# Variants of a minibinder against FabZ

The target was 3-hydroxyacyl-[acyl-carrier-protein] dehydratase FabZ from Planctomycetota.

Target sequence: MATETQMRFRQLDRILEIKPGESIRATLTVHGNEDYLRDHFPLFKVMPGVLMLEALFQASCWLIRSTDKFRHSLLTLKEARNVKFADFMEPGQSLVIHAEILKSDDATVTIKAAGTKGDVVAVSARLIISRSSLADKDPDLAALDEFMKESMRKELNKLVHQD

Starting binder sequence: RKVTLTIRRRRIDGGEEGTETSILVLEPDTDLVVELARIAFALAAEMKELGEAYEFEIILDDNGFQRTMRLTAFADGDFNFKVD

Structure prediction before any mutation:
Amino acid sequence: MATETQMRFRQLDRILEIKPGESIRATLTVHGNEDYLRDHFPLFKVMPGVLMLEALFQASCWLIRSTDKFRHSLLTLKEARNVKFADFMEPGQSLVIHAEILKSDDATVTIKAAGTKGDVVAVSARLIISRSSLADKDPDLAALDEFMKESMRKELNKLVHQD
Amino acid sequence: RKVTLTIRRRRIDGGEEGTETSILVLEPDTDLVVELARIAFALAAEMKELGEAYEFEIILDDNGFQRTMRLTAFADGDFNFKVD
Repeated sequence: MATETQMRFRQLDRILEIKPGESIRATLTVHGNEDYLRDHFPLFKVMPGVLMLEALFQASCWLIRSTDKFRHSLLTLKEARNVKFADFMEPGQSLVIHAEILKSDDATVTIKAAGTKGDVVAVSARLIISRSSLADKDPDLAALDEFMKESMRKELNKLVHQD
Repeated sequence: RKVTLTIRRRRIDGGEEGTETSILVLEPDTDLVVELARIAFALAAEMKELGEAYEFEIILDDNGFQRTMRLTAFADGDFNFKVD
């Protein structure tokens, strides 16, 4: 029971604002600890950073999907640059995420993203995200590709209209 | 599920290098790229604590399906990574 909460990343709580082609603001509440890596990295004590980076990636993906009008089924994190981790998250704390498009071409989008806890910037990074579709590689997967896109449209709508 | 973790490291200023292999037990639906990112954060935190700078190649192998990350982690805690 507790391991599921502690071991799984959480989806964003909600999207506060989205400006397609430009920026997004969203929130995430952190629910668990990640401590199984201590056996391999003995100086590693608290590991909220990957949860915060995942939140930056998720928000960036929603911005890209809304900007592209869900033209692509797959978004993949290819590179992160200037990753800075300045604070820790405890269970129950919330992160406010801001991400903005710096540049875009047919294959990739470069995003500047940061997460804040109150007044403190807890994580920041430049993310390079590639975009593609399953149908581009295998036309026999076109139906799955469209199912994934439709599912994502429904999920975005839920995140935007929760209140 | 069990995946093989291989970490190859090389000190940026030269000299020290090494390879370590171990087994991770992951939840069945774990995304290997996310797991690579988790490992990158752990290594970067260690480099900050030690005041060391390294290049890493981090490989997760799930029964022949591999995902690889190249990580540069600096002594001040900054890092860059690229996923292959």

All structures, and the binding outcomes drawn from them, were computed rather than measured.

## The strand 5 edge

Trial 1 combined Glu49→Arg in binder helix 1 with Phe81→Met in strand 5. Glu49 had grazed target Leu43, while Phe81 had rested against target Leu53, Leu77 and Ala80, sharing a backbone hydrogen bond with the last. Compared with the starting design, the pair produced looser predicted binding. No reliable binding geometry emerged. Methionine may have filled the nonpolar patch less well than a ring, although the mutations were not separated.

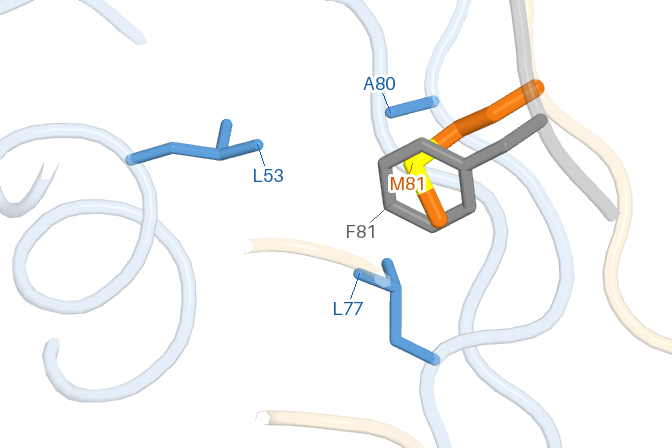
Binder Phe81→Met is shown with the old side chain in gray, the new one in orange, and target Leu53, Leu77 and Ala80 in blue. Dashes in these pictures mark polar contacts in a single prediction; some don't hold up in repeat predictions, and the text doesn't count them.

Trial 2 introduced Gly77→Tyr and Phe79→Lys in strand 5. Gly77 had only brushed target Val83, whereas Phe79 had packed against it and paired with its backbone. Following these mutations, the complex was predicted to be far less stable. The binder could not be placed with confidence, perhaps because a charge had entered a nonpolar contact or because tyrosine crowded the strand.

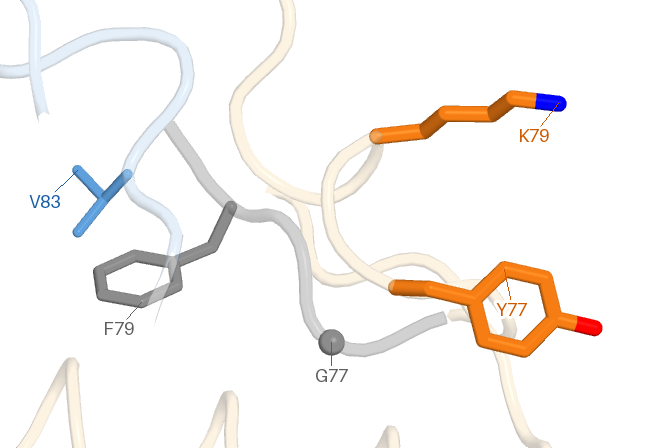
Binder Phe79→Lys and Gly77→Tyr are shown near target Val83, with the variant laid onto the earlier design's pose.

Trial 3 paired Glu35→Gln in helix 1 with Lys82→Thr in strand 5. Glu35 had lightly touched target Tyr36 and Leu37, and Lys82 had lain against target Glu79. Per the model, binding moved downward relative to the running best. The docking was uncertain, but losing a positive charge beside the target's glutamate was one plausible cause.

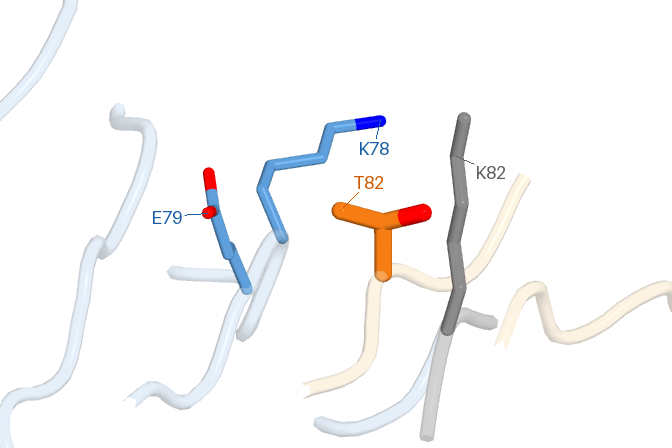
Binder Lys82→Thr is shown with target Lys78 and Glu79.

## The face of helix 1

Trial 4 made the single mutation Phe41→Arg in helix 1, where the ring had contacted target Gly49, Val50, Leu53 and Phe85. Compared with the running best, it produced much looser predicted binding. No dependable pose remained, probably because this hydrophobic surface could not compensate for burying a charged group.

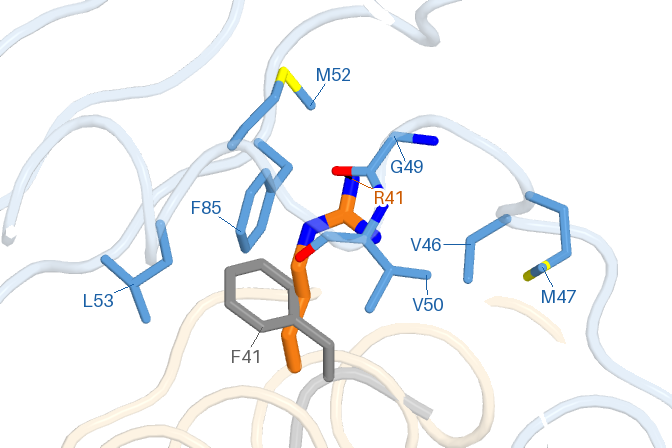
Binder Phe41→Arg is shown among target residues including Gly49, Val50, Leu53 and Phe85.

Trial 5 joined Glu46→Ile in helix 1 to Val83→Ala in strand 5. Glu46 had leaned on target Leu43, and binder Val83 had made a backbone hydrogen bond with target Lys78. After these mutations, the modelled complex was far less stable, and its arrangement was unresolved. Alanine favors strands less than valine does and might have loosened the pairing, but the helix mutation could also have been responsible.

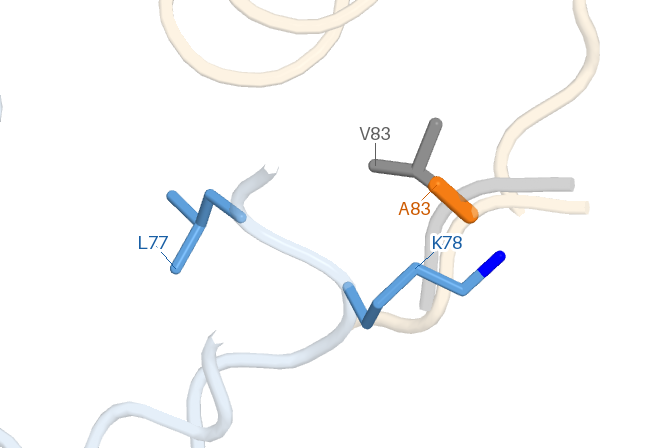
Binder Val83→Ala is shown with target Leu77 and Lys78.

Trial 6 tested Ala37→Leu in helix 1, where alanine had scarcely reached target Val50. Per the model, binding moved sharply upward, and this variant became the running best. Leucine settled against target Val50 and Leu53, and the binder shifted position. The longer side chain probably filled spare room on the hydrophobic patch also used by binder Phe41.

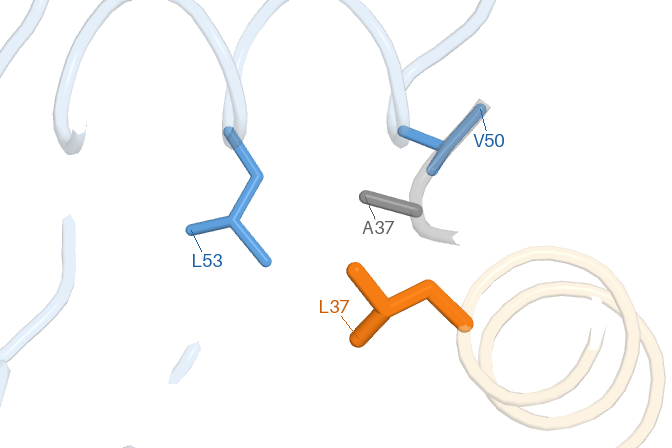
Binder Ala37→Leu is shown with target Val50 and Leu53.

## Along the paired strands

Trial 7 applied Thr30→Ile and Val83→Asp to the Leu37 design. Thr30, in a loop, had made no lasting target contact, while binder Val83 had paired with the backbone of target Lys78. Against the running best, the mutations produced much looser predicted binding, with no trustworthy placement of the binder. Aspartate's low strand propensity offered a possible explanation, though its effect was not isolated.

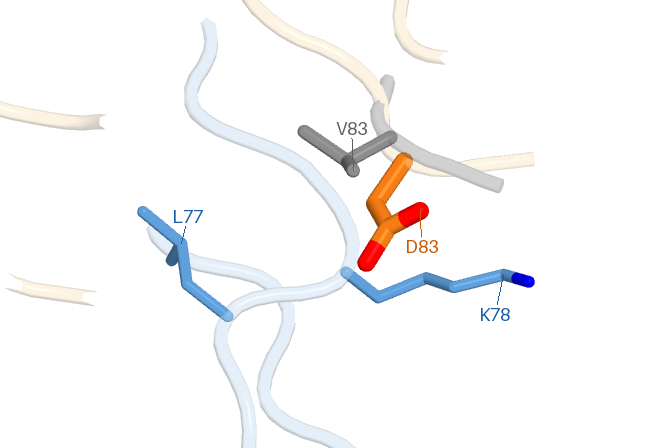
Binder Val83→Asp is shown with target Leu77 and Lys78.

Trial 8 tested Phe79→Val alone. In the running best, Phe79 had packed against target Val83 and formed backbone hydrogen bonds with target Asn82 and Val83. Following the mutation, the complex was predicted to be far less stable. Valine kept the same partners, but the pose moved. Since valine suits strands well, the loss suggested that this position also needed a large nonpolar side chain.

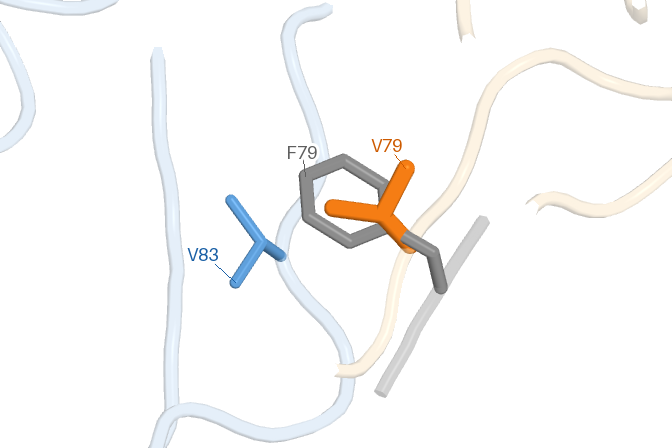
Binder Phe79→Val is shown with target Val83.

Trial 9 combined Asn80→Glu and Lys82→Trp in strand 5. Asn80 had touched target Arg81 and hydrogen-bonded to the backbone of target Asn82, while Lys82 had contacted target Glu79. Modelled binding moved steeply downward from the running best. Glu80 formed a salt bridge with target Arg81 but lacked the bond to the backbone, and Trp82 lay across target Lys78 and Glu79. The new contacts apparently did not make up for the lost hydrogen bond, the lost positive charge, or both.

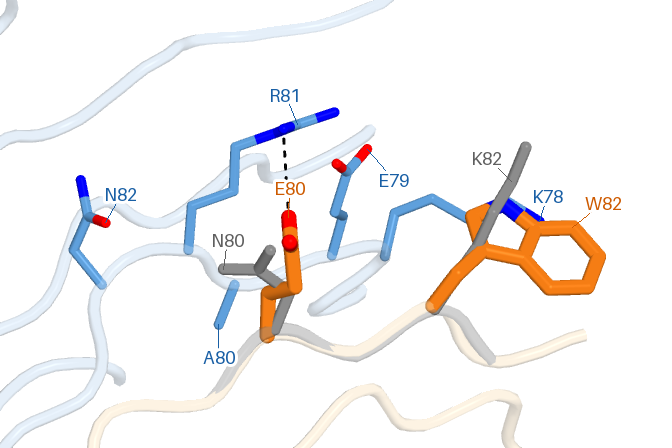
Binder Asn80→Glu and Lys82→Trp are shown along target Lys78 to Asn82, with the old binder laid onto the new pose.

## The hydrophobic center and its rim

Trial 10 introduced Phe41→Asn, replacing the ring that had met target Gly49, Val50, Leu53 and Phe85. Compared with the running best, this produced much looser predicted binding. Asparagine retained only target Phe85, which binder Phe79 also reached as the pose shifted. A short polar side chain probably left the hydrophobic patch poorly covered.

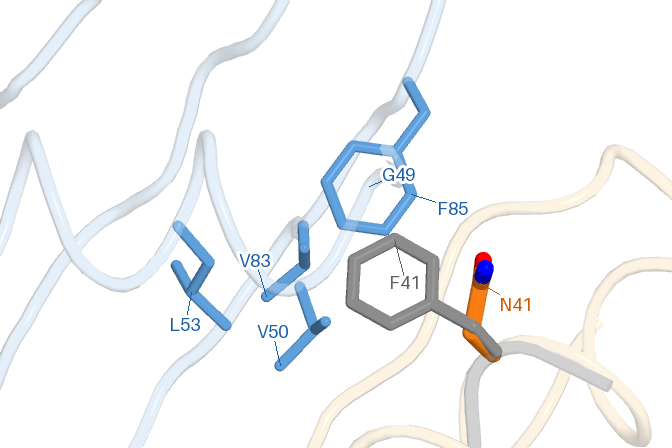
Binder Phe41→Asn is shown with target Gly49, Val50, Leu53, Val83 and Phe85.

Trial 11 made Asp78→Glu and Val83→Ile in strand 5. Asp78 had formed a salt bridge with target Lys84, and binder Val83 had bonded to the backbone of target Lys78. Following these mutations, the computed complex was more stable, and both were carried forward. Glu78 still touched target Lys84, without the salt bridge, and now contacted and hydrogen-bonded to target Asn82. Ile83 kept its backbone bond, while binder Phe79 lost its own to target Asn82. Either glutamate's longer reach or isoleucine's added bulk might have helped.

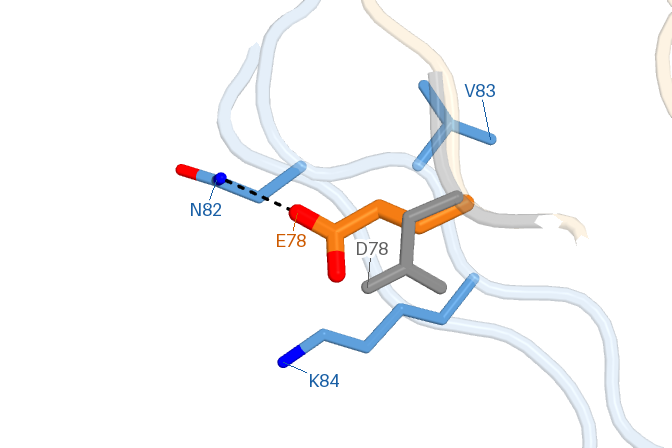
Binder Asp78→Glu is shown with target Asn82, Val83 and Lys84.

Trial 12 paired Asn80→Trp with Phe81→Ser. Asn80 had engaged target Arg81 and Asn82, while Phe81 had nestled among target Leu53, Leu77, Ala80 and Val83. Per the model, binding fell far below that of the running best, and no convincing complex formed. Serine probably left a hydrophobic site vacant, and tryptophan may have disrupted the neighboring polar contact.

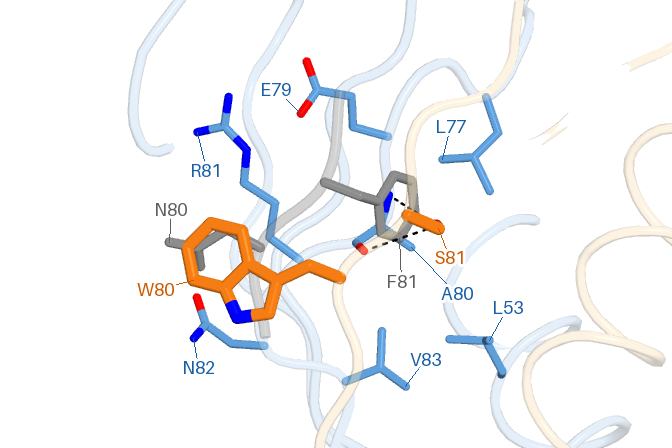
Binder Phe81→Ser and Asn80→Trp are shown with target residues including Leu53, Leu77, Ala80, Arg81 and Asn82.

Trial 13 tested Arg67→Ala in strand 4, where arginine had made only glancing contact with target Met1. It produced roughly equivalent predicted binding, and the running best was retained. Alanine had no persistent target partner, while binder Arg38 gained a contact with target Val50. Position 67 therefore seemed to contribute little.

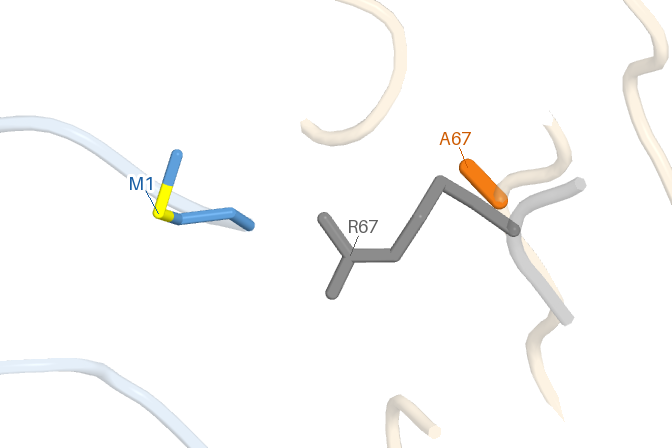
Binder Arg67→Ala is shown with target Met1.

Trial 14 combined Phe79→Thr and Phe81→Asn. Both rings had touched target Val83, and Phe81 had also reached target Leu53, Leu77 and Ala80. After the mutations, the complex was predicted to be far less stable, and the binder's position was uncertain. Small polar side chains presumably could not replace the rings' hydrophobic packing, although their separate effects were unknown.

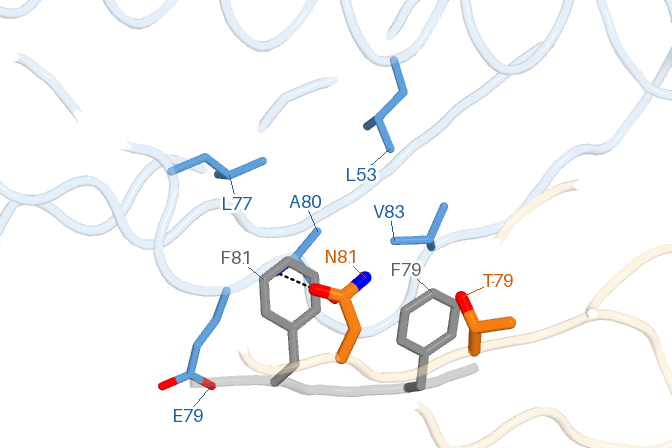
Binder Phe81→Asn and Phe79→Thr are shown with target Leu53, Leu77, Glu79, Ala80 and Val83.

## Helix 1 and the preceding loop

Trial 15 introduced Asp29→Asn in the loop and Val34→Phe in helix 1. In the running best, Asp29 had lacked a consistent target contact, and Val34 had rested on target Phe9. Per the model, binding moved upward, and this variant became the running best. Phe34 spanned target Phe9 and Val50, while Asn29 remained unengaged. Broader hydrophobic coverage was a plausible reason, but removal of the loop's charge could also have contributed.

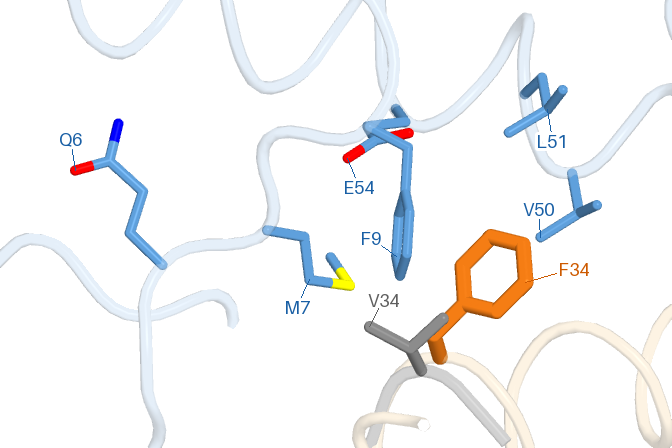
Binder Val34→Phe is shown with target residues including Met7, Phe9, Val50 and Glu54.

Trial 16 paired Glu27→Leu in the loop with Phe41→Met. Glu27 had skimmed target Asp39, and Phe41 had covered target Gly49, Val50, Leu53 and Phe85. Compared with the running best, the pair produced looser predicted binding. Leu27 made no regular target contact, and Met41 lost target Leu53 while keeping the other partners. Methionine may have been a partial substitute for the ring, though the loop mutation was not tested separately.

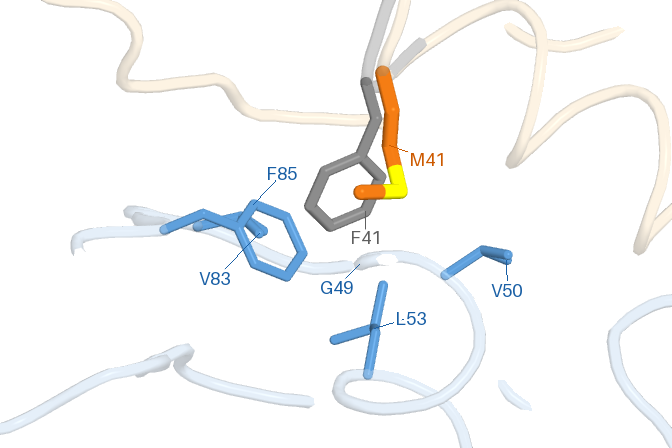
Binder Phe41→Met is shown with target Gly49, Val50, Leu53, Val83 and Phe85.

## The whole interface

The best design overall came from trial 15 and carried Asp29→Asn, Val34→Phe, Ala37→Leu, Asp78→Glu and Val83→Ile. It was predicted to bind far better than the starting design, with a confidently modelled interface.

Final binder sequence: RKVTLTIRRRRIDGGEEGTETSILVLEPNTDLVFELLRIAFALAAEMKELGEAYEFEIILDDNGFQRTMRLTAFADGEFNFKID

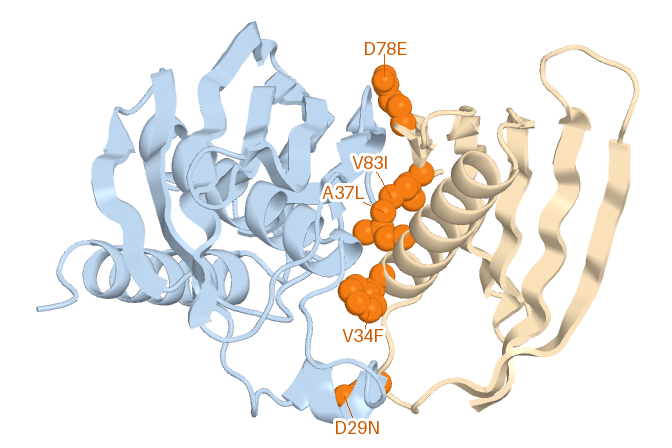
The final complex is shown with the target in pale blue, the binder in pale orange, and side chains that differ from the start as orange spheres.

The predictions favored a binder that covered the target's nonpolar surface with a helix and paired a strand with the backbone of target residues 78 to 83. On binder helix 1, they favored large hydrophobic side chains around target Val50: phenylalanine at 41 and leucine at 37, both supported by single mutations, and phenylalanine at 34, supported only as part of a pair.

On binder strand 5, they favored phenylalanine at 79, where even valine fell well short. Paired mutations pointed less directly to phenylalanine at 81, a β-branched hydrophobic residue at 83, and polar side chains in between: Glu78 and Asn80 for hydrogen bonds to target Asn82, and Lys82 beside target Glu79.

The predictions disfavored charged, polar or smaller replacements for the rings at binder positions 41, 79 and 81. Neither an added salt bridge nor intact backbone pairing was enough to guarantee that predicted binding would hold.